# Mutating a nanobody against a Holdemanella kinase family protein

The starting design is a nanobody that rests all three CDR loops on its target, a nucleoside/nucleotide kinase family protein from Holdemanella. All structures and outcomes here are computed, and none has been measured in a laboratory.

Target sequence: MKMMNKFIVNGNEVNAYYSSNDINDVLIPLLKRWIHIYETKKKRVIVYLAACPGSGKSTLALFLEELFKSLNASCTFQTIGMDGFHFYNDYLKKHDLLNEKGSRNTFDVEKLKSYILKTKEEDCFWPIYSRMVHNPIENQVYIQSDIVLIEGNYLLSKDAPWNELLPLCDDSVFLNVDPSILKERLIKRKSLSIGLDKAIHFYEQSDSKNIQYVLNSKQCPNIEIELSTR

Starting nanobody: QVQLVETGGGSVQAGDSLTLSCAASERNAFSVDAGWYRQVPGKEREPVAALAGSGDITNYADSVEGRFTISRDNAKNTMYLRMSSLKPEDTAVYYCAAVKLRSSLYQSLYWGQGTQVTVSS

Folding the sequences together gives this model.
Amino acid sequence: MKMMNKFIVNGNEVNAYYSSNDINDVLIPLLKRWIHIYETKKKRVIVYLAACPGSGKSTLALFLEELFKSLNASCTFQTIGMDGFHFYNDYLKKHDLLNEKGSRNTFDVEKLKSYILKTKEEDCFWPIYSRMVHNPIENQVYIQSDIVLIEGNYLLSKDAPWNELLPLCDDSVFLNVDPSILKERLIKRKSLSIGLDKAIHFYEQSDSKNIQYVLNSKQCPNIEIELSTR
Amino acid sequence: QVQLVETGGGSVQAGDSLTLSCAASERNAFSVDAGWYRQVPGKEREPVAALAGSGDITNYADSVEGRFTISRDNAKNTMYLRMSSLKPEDTAVYYCAAVKLRSSLYQSLYWGQGTQVTVSS
């Protein structure tokens, strides 16, 4: 049976990446942990999922949504990414940051902080990043669940202004992936659009620097996880 | 499932104007992102113009900026591409496309079947 084939062909990754041991020993316990936090707090639970570029954090977040349905919990769960908090292109151009898009300096962290604070107290809309207009688009995803997982590369960074975010969550998770796997995966994916030589160059000029930054700047999460090959 | 139907293509002379329409089968088809692409035989489909669902953010290819205008009419559930000062280089099959959110982290892209625009010298 095929479900969302185009994203999941990318897409079939959800089913192919997670072993029975990962599901039973890591992922289900994480979901049950967050359910317990919600039952104790009796208010919205905010969870951070951070990882390096290429780690598959968005795929994991989507899989966690599907896995949560199987638990028949009385509370609700949803995920959201931080990519909608890029600065708009006009700002990036004015500050000579457009060629660094995706790096820690290209996100409006003050806006992200404001949205997280609001989300802790009420239902609200979040922006997404549009690949067609190459900018954020406001008010696209309605946040209304009891447990909200926010995924993003820099959520655990110790450096200002990112360092103001970690105190705002109820739980924090870092997904570890060996950097050699990240390199191989990122180059392969990029090479499909620009060819191998250009993909290697792009990795060396951008992705590798962002990976090193995430690893060197992350604060200690509540939980670190490593899954089987992804 | 979203169906997109382009109309308004045809043959015109250089310097003429032409407006393409894209009608959608679902009311909220253009609520996230929508746009126009074009394809010359033997080449890859290229972006021409895009419009955010909010209606306030656009993106145009350099080759058409200042000459083409993307717009939307929510009451008619239709997206438009007004093309002015047409050049022979604008000759292509034009496709409309729309984005739909499947989840908070998953976006799908839907295509029309295309309409031919031919610009003669």

Numbering is sequential along each chain, with no antibody scheme. The binder's Asp33, Ala50 and Val99 surround target Met132, and Asp33 hydrogen-bonds to target Ser130. In CDR2, Ala52, Ile57 and Asn59 meet target Val133. In CDR3, Ser104 and Leu105 lie against target Ile80, and Tyr106 against target Phe7. Each round mutates the current lead, the best nanobody so far.

## Round 1

What do S103P and Y106L do in CDR3?

Prediction: The modelled interaction gets much weaker. Ser103 only grazed target Leu62 and Glu65, while Tyr106 lay against Phe7. The variant cannot be placed reliably. Proline may distort the loop, but its effect is inseparable from leucine's.

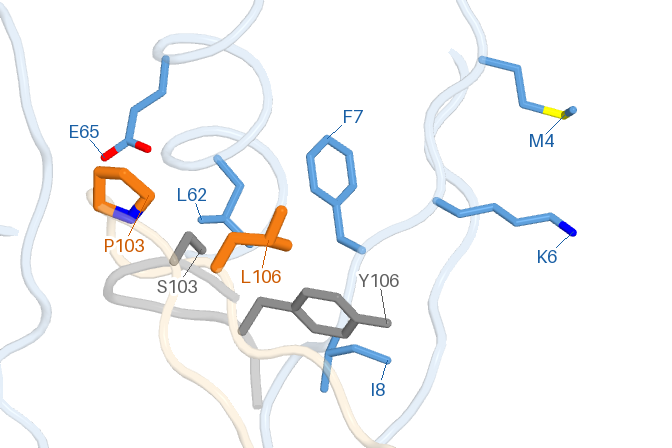
Y106L and S103P near target Phe7, Leu62 and Glu65, with old side chains gray, new ones orange and target residues blue. The close-ups each come from a single predicted structure, whose polar contacts are dashed; a bond that most other predictions lack is treated as absent in the text.

## Round 2

How does Y106A fare alone?

Prediction: It is computed to be favorable and becomes the current lead. Ala106 touches target Leu62 where tyrosine touched Phe7, and binder Gln107 gains a backbone-to-backbone hydrogen bond with target Ile8. A smaller side chain may let CDR3 settle closer.

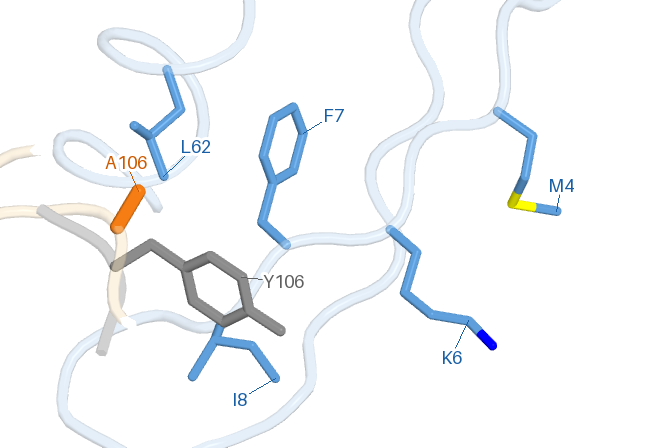
Y106A beside target Phe7, Ile8 and Leu62.

## Round 3

What follows from L105W in CDR3?

Prediction: The modelled interaction is about the same, so leucine stays. Tryptophan keeps contact with target Leu62, Ile80 and Glu151, reaches Ser58 and Gly81, and hydrogen-bonds to Thr79. Its neighbors gain some contacts and lose others, including the backbone bond to target Ile8. The site apparently accommodates a large ring, with gains and losses cancelling.

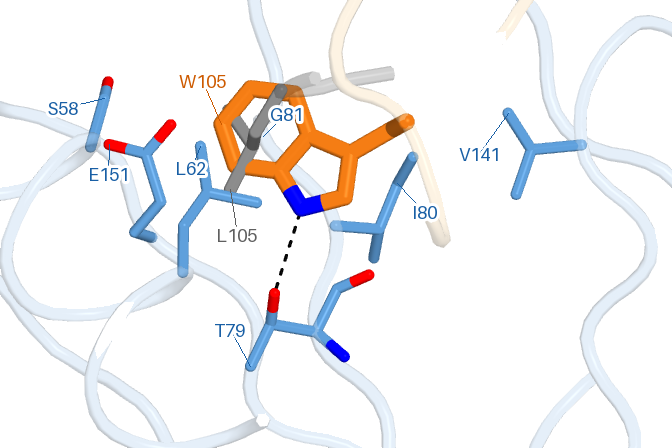
L105W among target Ser58, Leu62, Thr79, Ile80 and Glu151.

## Round 4

What happens with D33I, G35S, A52F and A97E together?

Prediction: The set is computed to be strongly unfavorable and yields no dependable pose. Isoleucine cannot make Asp33's hydrogen bond to target Ser130, and phenylalanine adds bulk where Ala52 met target Val133 and Ile137. Gly35 and Ala97 skimmed target Met132, a nonpolar neighbor for a new charge. Crowding or charge burial is plausible, but no mutation is isolated.

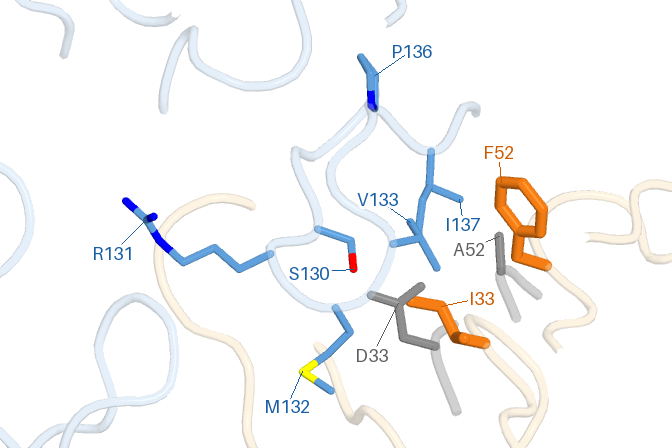
D33I and A52F near target Ser130, Met132, Val133 and Ile137.

## Round 5

How does CDR3 respond to S104R?

Prediction: This single mutation makes the modelled interaction far weaker. Ser104 sat against target Ile80 and Val141, and with arginine the nanobody has no reliable placement. A long, charged side chain probably fits poorly against that close, nonpolar surface.

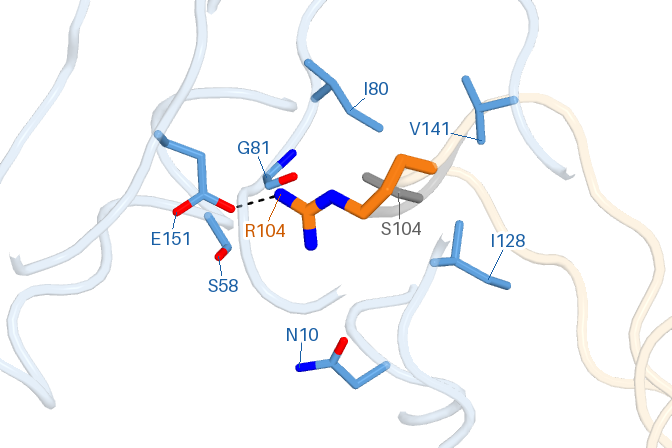
S104R beside target Ile80, Gly81 and Val141.

## Round 6

What do S104T and A106G bring?

Prediction: The modelled interaction gets weaker. Thr104 retains serine's contacts with target Ile80 and Val141, but Gly106 only brushes target Leu62 and Ile8, and the backbone bond to Ile8 disappears. Glycine removes a packing methyl group and adds flexibility, while threonine adds a branch. Either could unsettle the loop.

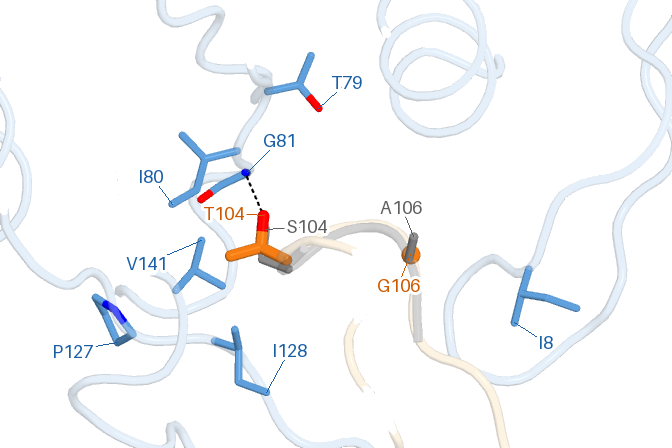
S104T and A106G with target Ile8, Ile80 and Val141.

## Round 7

What is the effect of V32S, A34P, A50L and A97W?

Prediction: They are computed to be highly unfavorable, leaving no trustworthy pose. Ala50 packed against target Met132, Ala34 and Ala97 grazed it, and Val32 lay at the interface's edge. Larger residues might crowd the methionine, or proline and tryptophan might disturb the nanobody's own fold.

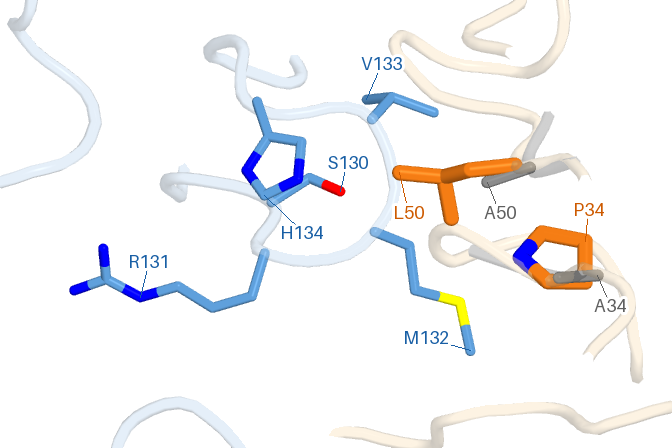
A50L and A34P, overlaid on the earlier design's pose, near target Met132 and Val133.

## Round 8

Where do D33E and N59V leave the design?

Prediction: The pair is computed to be roughly neutral and is not kept. Glu33 preserves the hydrogen bond to target Ser130, adds one to the Met132 backbone and reaches Ile137. Val59 touches target Val133 as asparagine did. Extra contacts need not strengthen predicted binding.

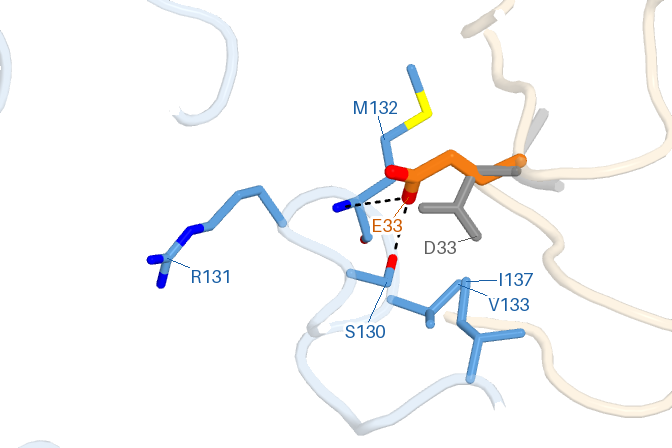
D33E beside target Ser130, Met132 and Ile137.

## Round 9

What comes of A34V with I57V?

Prediction: A much weaker modelled interaction results. Ile57 reached target Tyr88, Val133 and Asn135, whereas valine keeps only Val133, which binder Ala50 now also touches. Position 34 still scarcely meets target Met132. Lost reach at 57 or internal strain at 34 could contribute, though the contact changes look small for so large an effect.

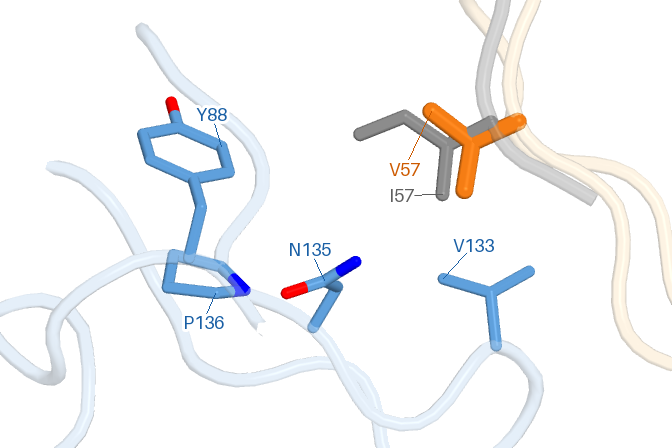
I57V near target Tyr88, Val133 and Asn135.

## Round 10

How do A34V, I57N, V99Y and L105Y fare?

Prediction: The modelled interaction weakens sharply, with no credible placement. Three aliphatic contacts change at once: Ile57 on target Tyr88 and Val133, Val99 on target Met132, and Leu105 on target Leu62 and Ile80. Added polarity or bulk may spoil them, but A34V, shared with round 9, is also suspect.

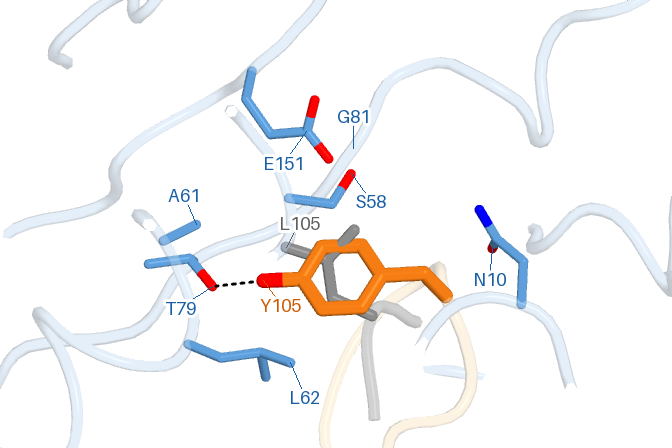
L105Y among target Ser58, Leu62, Thr79 and Glu151.

## Round 11

What do Q107E and L109I do at the end of CDR3?

Prediction: The modelled interaction gets stronger, and both join the current lead. Glu107 keeps the backbone bond to target Ile8 and now also packs against it. Leu109 grazed target Met132, while isoleucine has no persistent target contact. Closer seating at Ile8 or an indirect effect on loop shape could explain the gain.

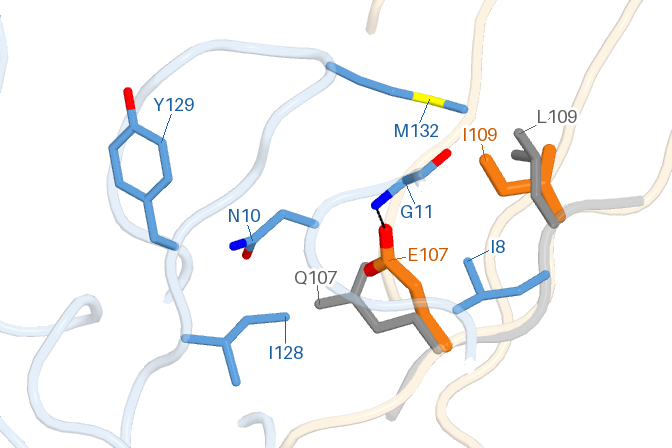
Q107E and L109I with target Ile8, Ile128 and Met132.

## Round 12

How does CDR2 take A52W and N59K?

Prediction: The pair is computed to be very unfavorable, and the pose becomes uncertain. Ala52 and Asn59 both lay against target Val133, with Ala52 also meeting target Ile137. This nonpolar patch may lack room for tryptophan or offer little to lysine's charge.

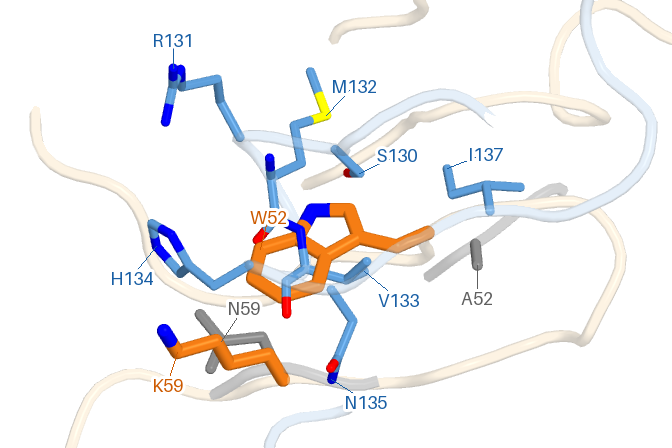
A52W and N59K, overlaid on the earlier design's pose, near target Val133 and Ile137.

## Round 13

What results from V32P, S104T, L105R and I109V?

Prediction: The modelled interaction becomes far weaker despite several new contacts. Arg105 forms a salt bridge with target Glu151 and a hydrogen bond to Ser58, Thr104 bonds to target Glu65, and Pro32 packs against target Ile128 and Gln140. Position 109 stays out of steady contact. However, position 104 leaves target Ile80, and the backbone bond to Ile8 is lost. The new polar pairs may not repay the cost of shedding water and shifting the loop.

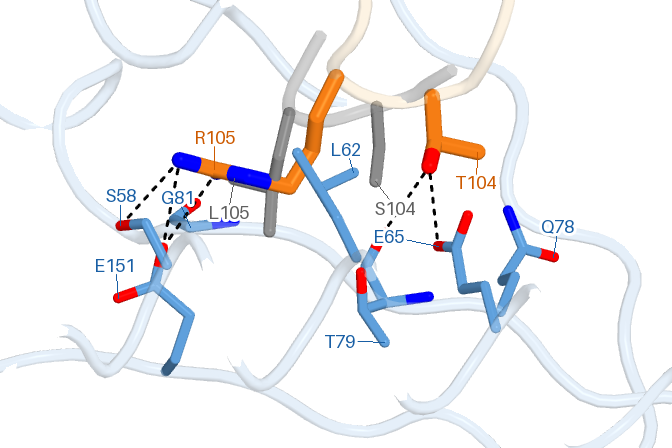
L105R and S104T near target Ser58, Glu65, Thr79 and Glu151.

## Round 14

What about D33A, S54N, I57L and S104G?

Prediction: This set is computed to be favorable, and all four are carried forward. Asn54 hydrogen-bonds to the backbone of target Glu138, where serine had no steady contact. Leu57 retains target Tyr88 but releases Asn135 and Val133, the latter picked up by binder Ala50. Ala33 keeps target Met132 without the Ser130 bond, and Gly104 gives up serine's packing and its bonds to target Thr79. Those hydrogen bonds appear dispensable here, although no single mutation can be credited.

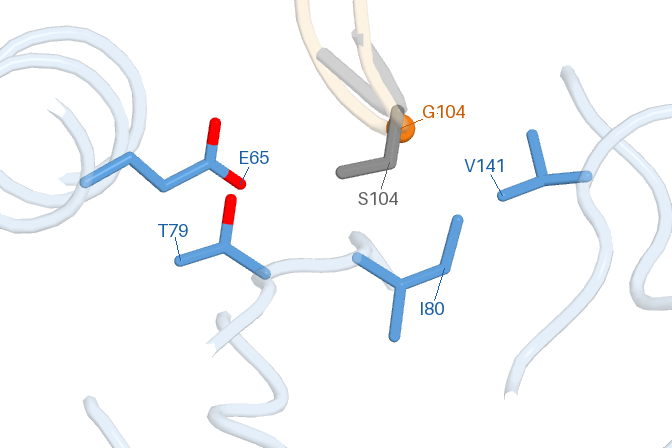
S104G beside target Thr79, Ile80 and Val141.

## Round 15

What does E107S do alone?

Prediction: The modelled interaction hardly changes, and the current lead keeps glutamate. Serine only brushes target Ile8, losing the packing and backbone bond, while binder Arg102 and Ala106 lose target Phe7. The contacts do not explain why these losses cost so little.

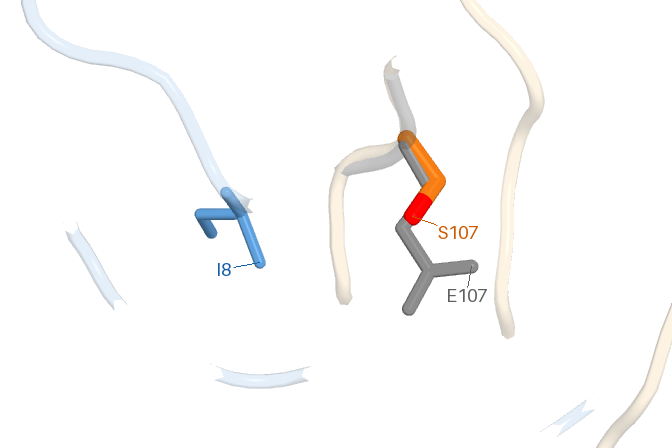
E107S next to target Ile8.

## What the target wants from a binder

The best design comes from round 14 and carries D33A, S54N, I57L, S104G, Y106A, Q107E and L109I. Its modelled interaction is far stronger than the starting design's, and its interface is predicted with confidence.

Final nanobody: QVQLVETGGGSVQAGDSLTLSCAASERNAFSVAAGWYRQVPGKEREPVAALAGNGDLTNYADSVEGRFTISRDNAKNTMYLRMSSLKPEDTAVYYCAAVKLRSGLAESIYWGQGTQVTVSS

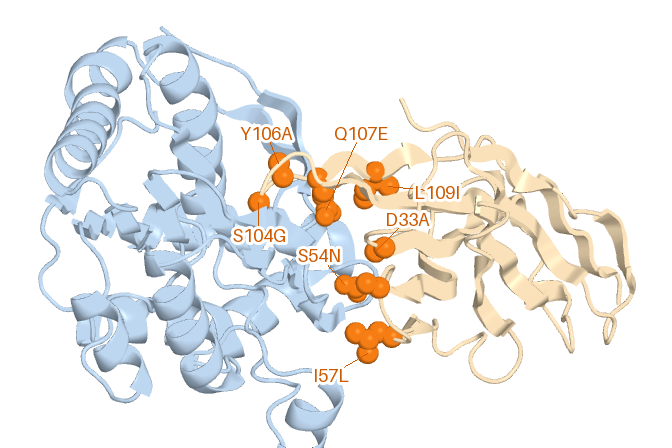
The whole final complex, with the target pale blue, the binder pale orange and side chains that differ from the start as orange spheres.

The predictions favor a largely nonpolar cradle for target Met132 and Val133, built from binder Ala33, Ala50, Ala52 and Val99, with Asn59 and framework Tyr37. Position 33 also accepts aspartate or glutamate. Nearby, the favored combination has an aliphatic residue at 57 that reaches target Tyr88, and Asn54 bonding to the target's Glu138 backbone.

In CDR3, Leu101 covers target Ile128 and Gln140, and Arg102 meets target Phe7. The predictions favor glycine or serine at 104, a sizeable hydrophobic residue at 105 against target Leu62 and Ile80, and alanine at 106, the only mutation shown to help alone. Glu107 pairs with the backbone of target Ile8, although serine does about as well without that bond.

The clearest thing to avoid is arginine at 104. Bulk at 50, 52 or 97, valine or proline at 34, and threonine at 104 also look risky, though they appear only in combinations. Overall, the predictions seem to reward close fit more consistently than additional hydrogen bonds or salt bridges.